# Swaps in a minibinder against a Paenibacillus Rrf2 regulator

The target is an Rrf2 family transcriptional regulator from Paenibacillus.

Target sequence: MFCNSQFSVAVHMLAFIAKDQYDQVTSEQMAESVNTNPVVIRRILCRLARGNLVVSQPGVLGGTKLSRPAEQITLLDVYRVIEGCGAYSLHRSQPNETCTVGRNIVPVIDGIMQEAEAVIKDRLSRYTIADVLKQVLVLPQ

Starting binder sequence: MSKASREFDAALKEFKKRMKAEIKQAEKDQDVEPAYALMRKFRKKFRRFLKKGLSKKQAKALAKDWKRVRKRLHKARRRIEAQQ

Every structure and binding effect described here is predicted by computation rather than measured.

## Variant 1

What do His74Tyr and Arg77Lys, both in the binder's helix 3, do to the starting design?

They are expected to enhance affinity greatly, and both are carried forward. Tyr74 gives up the histidine's hydrogen bond to target Gln29, but still rests against that residue and also reaches target Phe16. Lys77, like the arginine, forms a salt bridge with target Asp20 and lies against target Tyr22. The larger ring at 74 is a plausible source of the gain, although neither swap is tested alone.

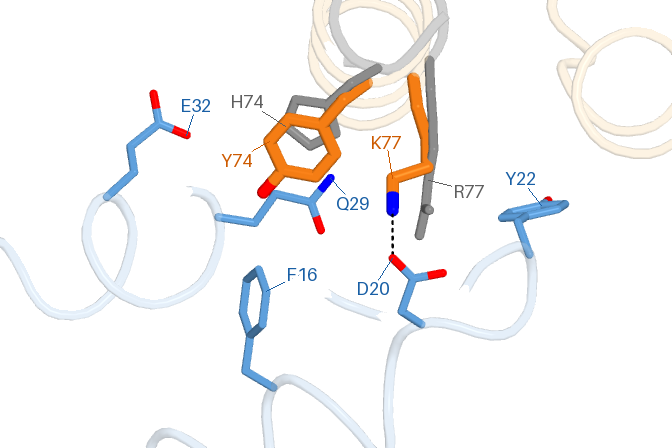
His74Tyr and Arg77Lys, with old side chains in gray, new ones in orange, and target Phe16, Asp20, Tyr22, Gln29 and Glu32 in blue. Throughout, dashed lines are the polar contacts of just the one model drawn; the text counts only contacts that most of the models share.

## Variant 2

How does the best design so far respond to Arg47Tyr in helix 2 and Arg78Gln in helix 3?

The modelled interface improves, and both swaps are kept. Binder position 47 trades a hydrogen bond to target Gln57 for contact with Leu61 in a target loop. Gln78 only grazes target Glu32, the arginine's former salt bridge partner. Covering a hydrophobic leucine with a ring may outweigh these polar losses.

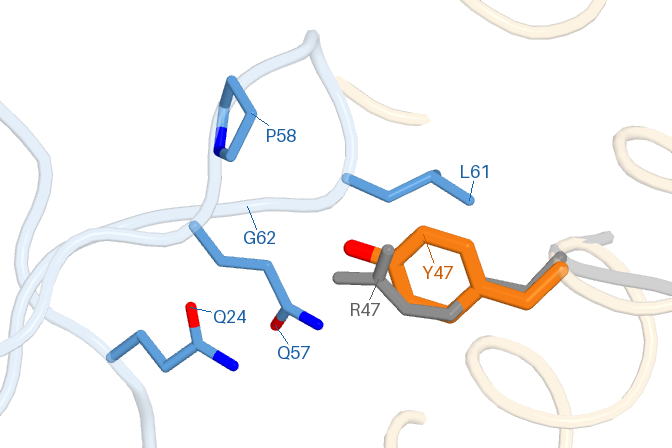
Arg47Tyr beside target Gln57, Pro58 and Leu61.

## Variant 3

What follows when Tyr36His in helix 2 joins Leu62Phe, Trp66Leu and Lys67Phe in helix 3?

Predicted binding is sharply reduced, and the swaps are dropped. Beforehand, binder Tyr36 lies against target Tyr22 and Asp23, while Trp66 covers target Val60 and Leu61, with Lys67 meeting the former and Leu62 skimming the latter. The variant cannot be placed reliably on the target, so its contacts cannot explain the loss.

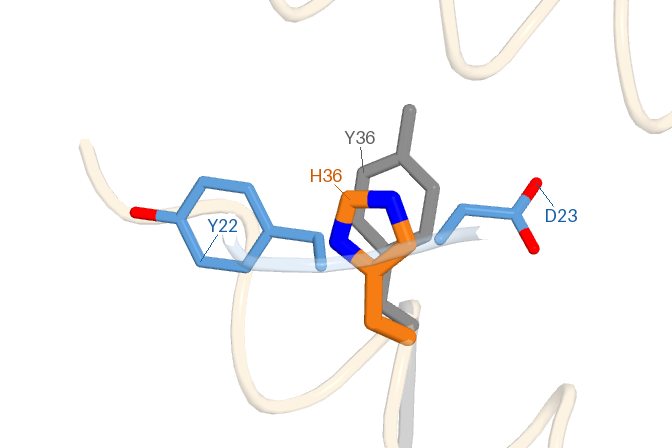
Tyr36His near target Tyr22 and Asp23, with the variant laid onto the earlier design's pose.

## Variant 4

How do Glu33Tyr in helix 2 and Lys67Tyr, Arg70Gln and Tyr74Val in helix 3 fare together?

The set is computed to be highly unfavorable and is not kept. Binder Arg70 pairs with target Asp23, leans on Thr26 and donates hydrogen bonds to the target backbone at Gln24, Val60 and Gly62. The shorter, neutral glutamine merely brushes Thr26. Tyr67 also loses target Val60 and Val74 loses target Phe16, while position 33 stays against target Tyr22. Dismantling the arginine's network is probably a major cost.

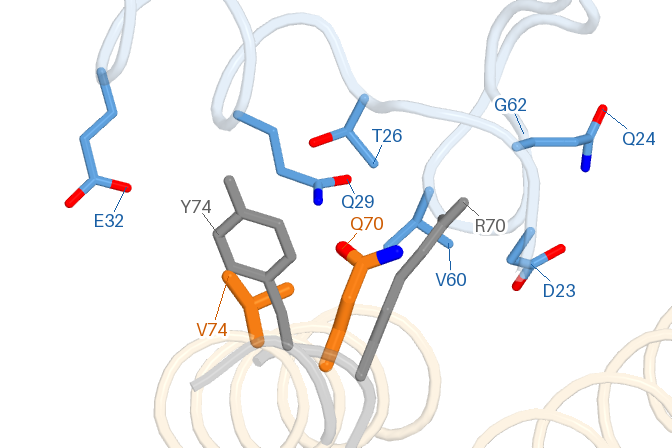
Arg70Gln and Tyr74Val with target Asp23, Gln24, Thr26, Gln29, Val60 and Gly62.

## Variant 5

What is the effect of Glu33Ile and Tyr47Phe in helix 2 with Trp66Val and Glu81Trp in helix 3?

They are predicted to destabilize the complex severely and are discarded. Ile33 still meets target Tyr22, Phe47 target Leu61, and Val66 target Val60 and Leu61. Trp81 lies against target Lys19 and Tyr22, but lacks the glutamate's salt bridge to that lysine. Elsewhere, binder Arg43 settles against target Leu61, while Lys67 leaves target Val60 and Arg70 leaves target Thr26. The lost charge pair and the much smaller side chain at 66 could both contribute.

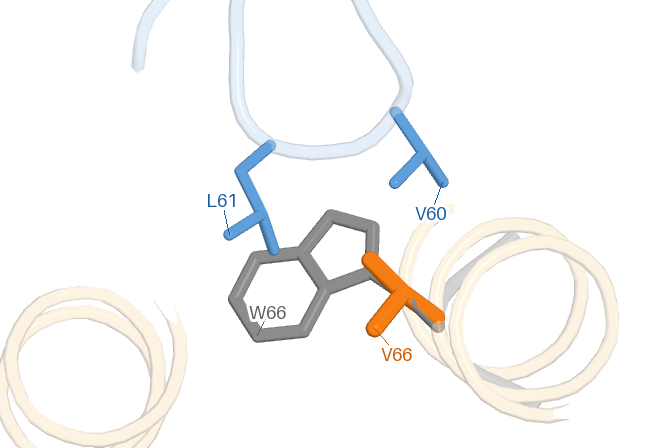
Trp66Val next to target Val60 and Leu61.

## Variant 6

What happens with Val32Ala and Met39Leu in helix 2?

Predicted binding is essentially unchanged, so the best design so far stands. Alanine still reaches target Tyr22, as valine does, while leucine makes fainter contact with target Asp23 than methionine. Neither original side chain seems essential.

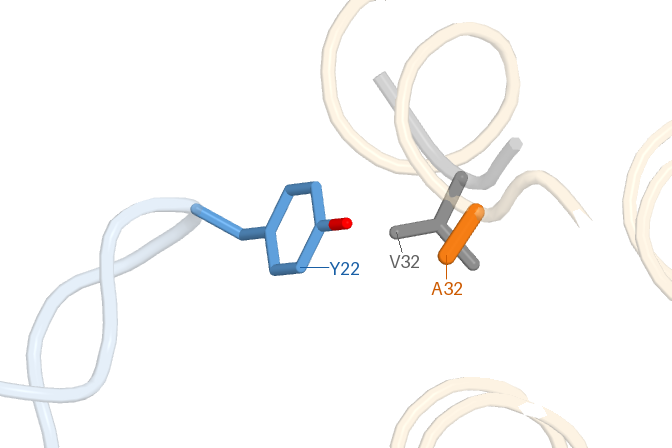
Val32Ala beside target Tyr22.

## Variant 7

How does the design respond to Phe46Trp in helix 2 plus Gln58Asn, Ala63Phe and Lys75Arg in helix 3?

Predicted binding is improved, and this becomes the best design so far. Trp46 turns a glancing contact with target Leu61 into a firm one, and Phe63 sets a ring against target Val60 in place of a methyl group. Arg75 preserves the salt bridge to target Glu32, and position 58 has no lasting contact either way. Fuller coverage of the hydrophobic loop may explain the gain, but no swap can take sole credit.

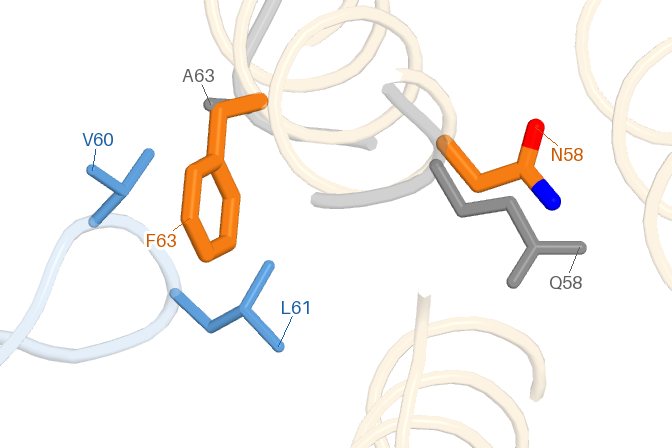
Ala63Phe and Gln58Asn, shown with target Val60 and Leu61.

## Variant 8

What comes of Trp46Phe in helix 2 with Gln83Ala at the end of helix 3?

The modelled interface holds about level, and neither swap is adopted. Phe46 nearly loses target Leu61, binder Leu50 leaves it, and Trp66 loses a hydrogen bond to the backbone of target Val60. However, binder Leu62 and Phe63 now meet Leu61, which may compensate. Position 83 engages the target in neither form.

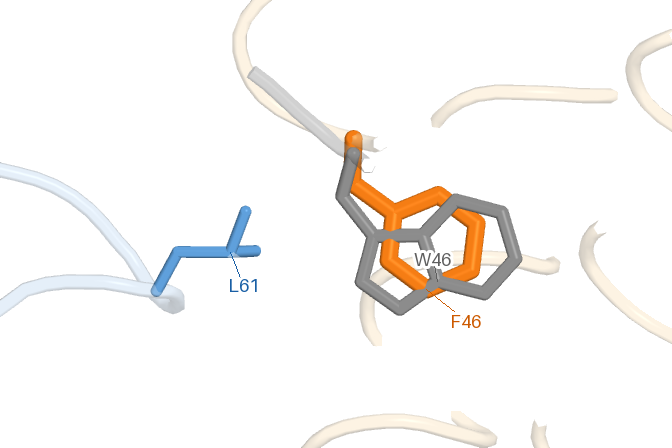
Trp46Phe beside target Leu61.

## Variant 9

How do Phe63Leu and Arg70Ala in helix 3 affect the complex?

They are expected to reduce affinity greatly and are not kept. Leu63 only skims target Val60 and Leu61, where phenylalanine sits firmly on Val60. Ala70 loses the salt bridge to target Asp23, the backbone bonds to Gln24 and Gly62, and the contact with Thr26. Binder Tyr47, which by now hydrogen-bonds to target Gln57, switches to the backbone of target Pro58 and Gly62, apparently without making up the loss.

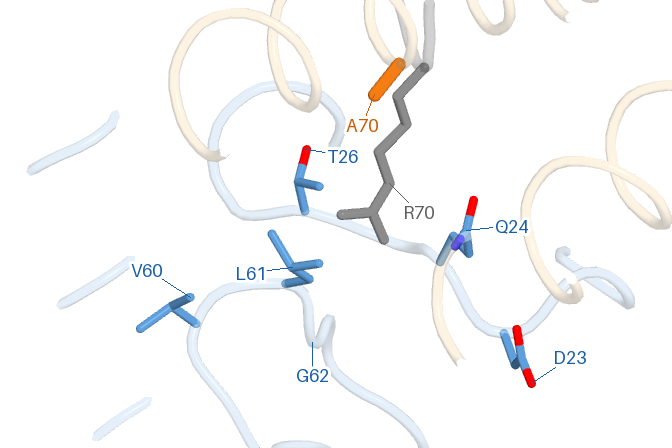
Arg70Ala with target Asp23, Gln24, Thr26 and Gly62.

## Variant 10

What do Arg43Asn in helix 2 and Glu81Tyr in helix 3 bring?

This pair is computed to be strongly unfavorable and is set aside. Binder Arg43 normally pairs with target Asp23 and bonds to the backbone of target Leu61, while Glu81 pairs with target Lys19. Removing these complementary charges may be the cause, but the variant has no dependable modelled position from which to judge.

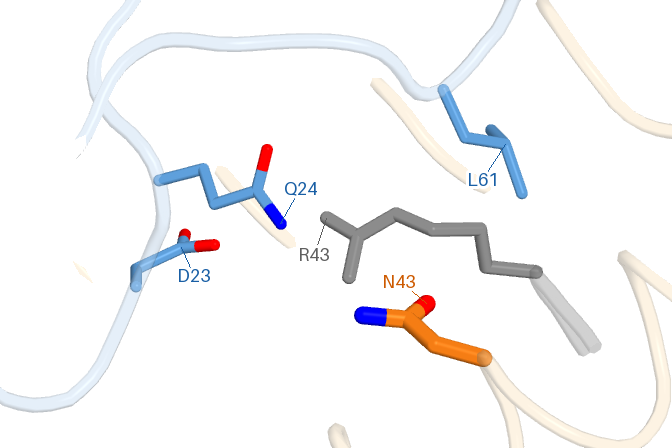
Arg43Asn with target Asp23, Gln24 and Leu61.

## Variant 11

Where do Phe63Met and Lys67Arg in helix 3 leave the design?

They are computed to be roughly neutral and are not adopted. Both new side chains lie against target Val60, as the old ones do, although binder Leu50 loses target Leu61. Methionine's long, nonpolar side chain seems an adequate substitute for the ring here.

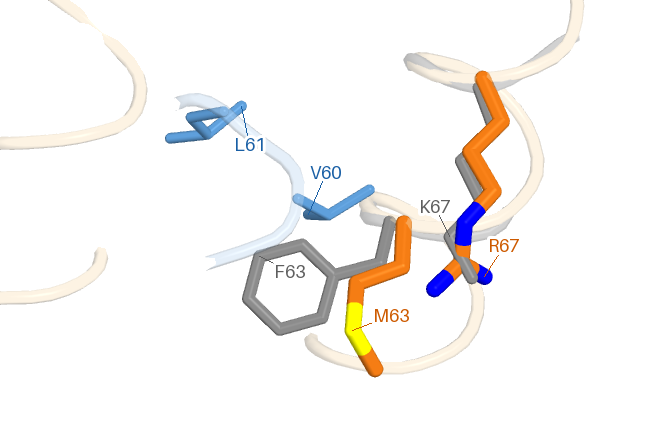
Phe63Met and Lys67Arg near target Val60 and Leu61.

## Variant 12

What results from Arg70Asn and Lys77Arg in helix 3?

The modelled interface deteriorates sharply, so both are dropped. Arg77 keeps the lysine's contacts with target Asp20 and Tyr22. Asn70, by contrast, retains none of the arginine's bonds and only brushes target Gln24, Thr26 and Gln29. Binder Arg43 also abandons target Asp23 for Gln24 and Gln57, and Arg40 loses its bond to the backbone of target Tyr22. Shortening residue 70 seems to unsettle helix 2's contacts too.

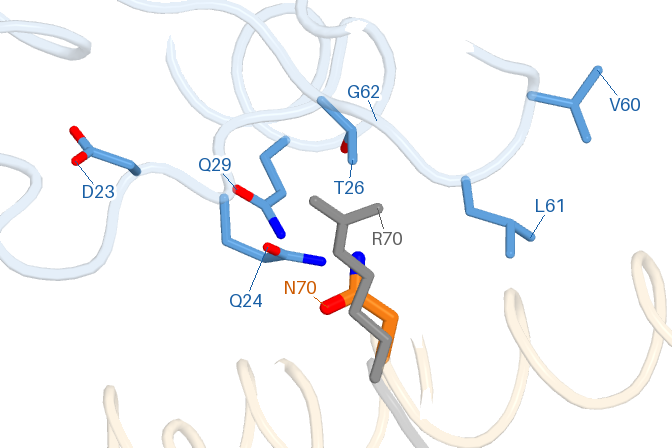
Arg70Asn among target Asp23, Gln24, Thr26 and Gln29.

## Variant 13

How does a variant with Tyr47Arg in helix 2 and Tyr74Trp in helix 3 compare?

Predicted binding is reduced, and both tyrosines stay. Arg47 touches target Leu61 but loses the tyrosine's hydrogen bond and contact with target Gln57. Trp74 meets target Phe16 and Gln29, whereas Tyr74 at this stage meets only Gln29. Reaching Phe16 therefore does not guarantee a gain, and either swap could carry the cost.

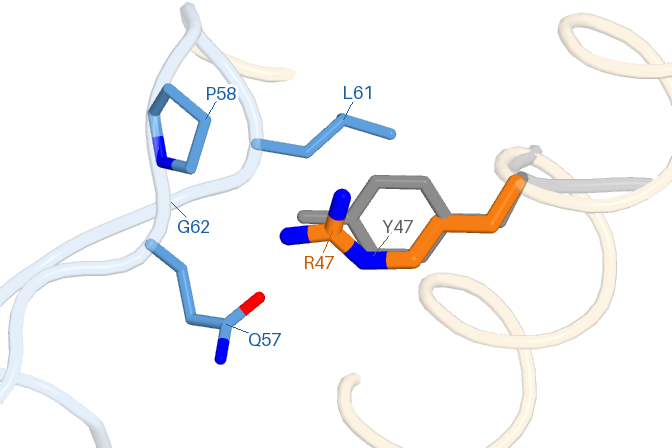
Tyr47Arg with target Gln57, Pro58, Leu61 and Gly62.

## Variant 14

What happens when Glu33Trp in helix 2 accompanies Arg70Leu in helix 3?

The swaps are predicted to destabilize the complex greatly and are discarded. Trp33 stays against target Tyr22. Leu70 rests on target Gln24, but its nonpolar side chain cannot supply the arginine's salt bridge or hydrogen bonds. Binder Arg40 and Arg43 lose their bonds to the target backbone, and Lys77 comes close to the like charge of target Lys19. Hydrophobic bulk appears to be no substitute for arginine at 70.

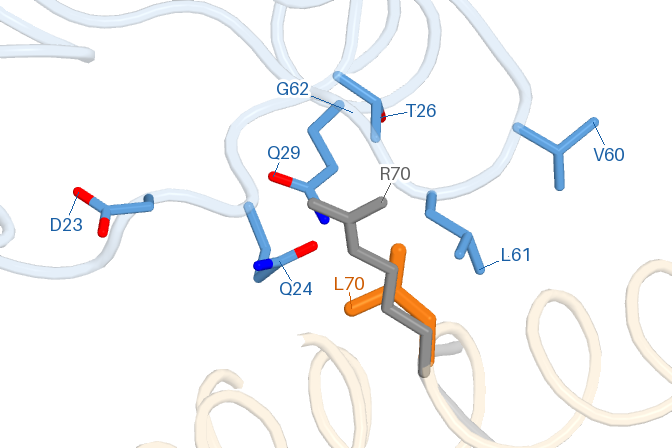
Arg70Leu near target Asp23, Gln24, Thr26 and Gly62.

## Variant 15

What is the outcome of pairing Trp46Phe in helix 2 with Tyr74Trp in helix 3?

Predicted binding is greatly reduced, and neither swap is kept. Phe46 draws back from target Leu61, with the same neighboring shifts as in variant 8. Trp74 adds target Phe16 to its Gln29 contact, while binder Gln78 loses a hydrogen bond to target Glu32. Since variant 8 tolerates Trp46Phe, the likelier cause is Trp74, whose larger ring may fit poorly.

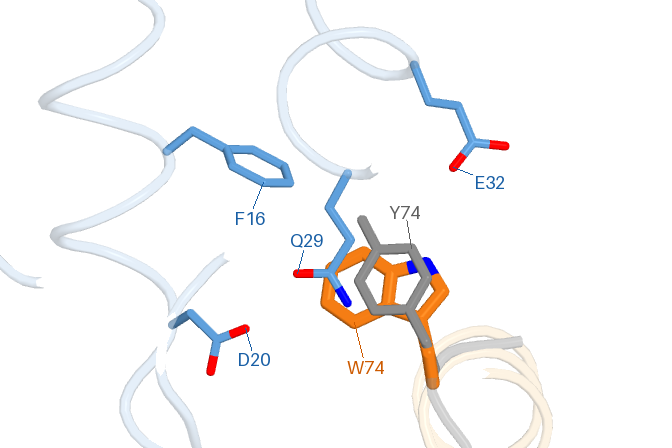
Tyr74Trp with target Phe16, Asp20, Gln29 and Glu32.

## Variant 16

How do Arg40Met and Arg43Lys in helix 2 combine with Phe63Ile and Arg70Thr in helix 3?

Together they are expected to reduce affinity steeply, and all are dropped. Met40 cannot keep the hydrogen bond to the backbone of target Tyr22. Lys43 finds hydrogen bonds to target Gln24, Gln57 and Gly62 but forms no salt bridge with Asp23. Ile63 stays on target Val60, while Thr70 makes no lasting contact. Target Asp23 thus loses both arginine partners, which the new bonds apparently cannot offset.

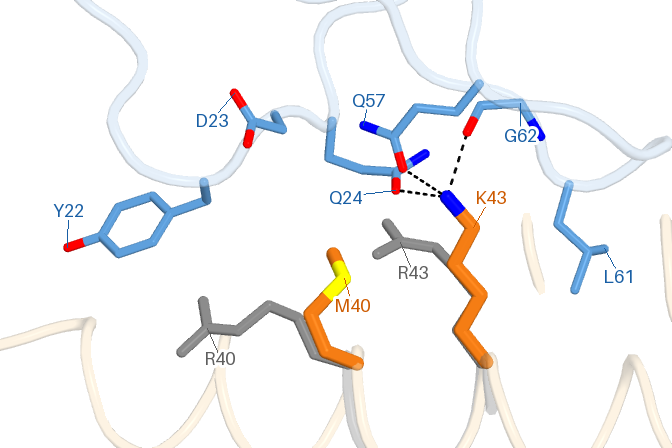
Arg43Lys and Arg40Met with target Tyr22, Asp23, Gln24, Gln57, Leu61 and Gly62.

## Variant 17

What follows from Tyr47Arg in helix 2 with Phe63Ala, Tyr74Trp and Gln78Arg in helix 3?

The modelled interface deteriorates greatly, and the swaps are not kept. Arg47 still hydrogen-bonds to target Gln57 but no longer covers it or Leu61. Ala63 offers target Val60 less surface, and Trp74 stays on target Gln29. Arg78 gains a salt bridge to target Glu32 as binder Arg75 loses its own. Thinner coverage of the hydrophobic loop and the bulk at 74 may both matter.

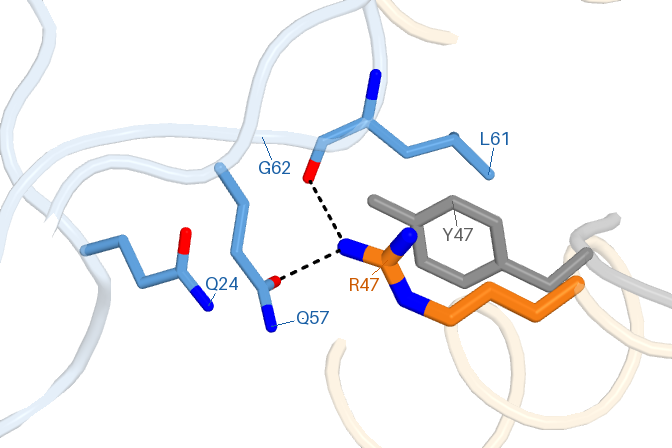
Tyr47Arg beside target Gln24, Gln57, Leu61 and Gly62.

## The final design

The best design overall is variant 7, whose predicted binding is greatly improved over the start. It carries Phe46Trp, Arg47Tyr, Gln58Asn, Ala63Phe, His74Tyr, Lys75Arg, Arg77Lys and Arg78Gln.

Final binder sequence: MSKASREFDAALKEFKKRMKAEIKQAEKDQDVEPAYALMRKFRKKWYRFLKKGLSKKNAKALFKDWKRVRKRLYRAKQRIEAQQ

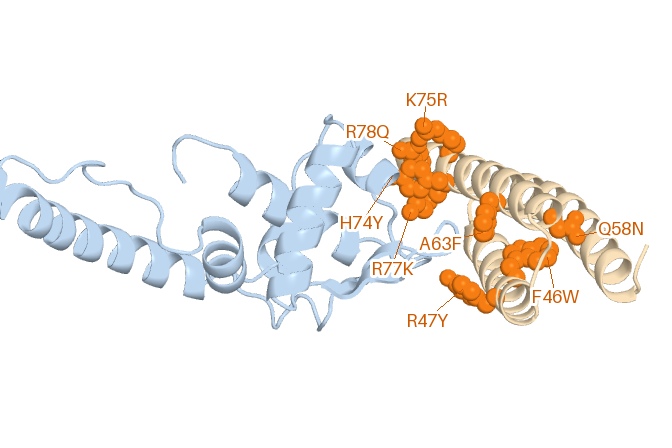
The whole final complex, with the target in pale blue, the binder in pale orange and side chains that differ from the start as orange spheres.

## What this target wants from a binder

The predictions favor arginines at binder positions 43 and 70, where long, positive side chains link target Asp23 to the backbone around Leu61 and Gly62. Every variant replacing either fares far worse, though always alongside other swaps.

Around target Val60 and Leu61, they favor large hydrophobic side chains: binder Trp66, tryptophan or phenylalanine at 46, phenylalanine or methionine at 63, and Tyr47, which can also bond to target Gln57. Against target Gln29, tyrosine is the preferred residue tried at 74.

The favored design also keeps binder Tyr36 and Arg40 at target Tyr22, and matches charges: Arg75 with target Glu32, Lys77 with target Asp20, and Glu81 with target Lys19. Binder positions 32, 39 and 83 tolerate the swaps tried.

The predictions argue against shortening or neutralizing the central arginines, shrinking Trp66, putting tryptophan at 74, or trading Glu81 for an aromatic ring, although each warning is inferred from combined swaps.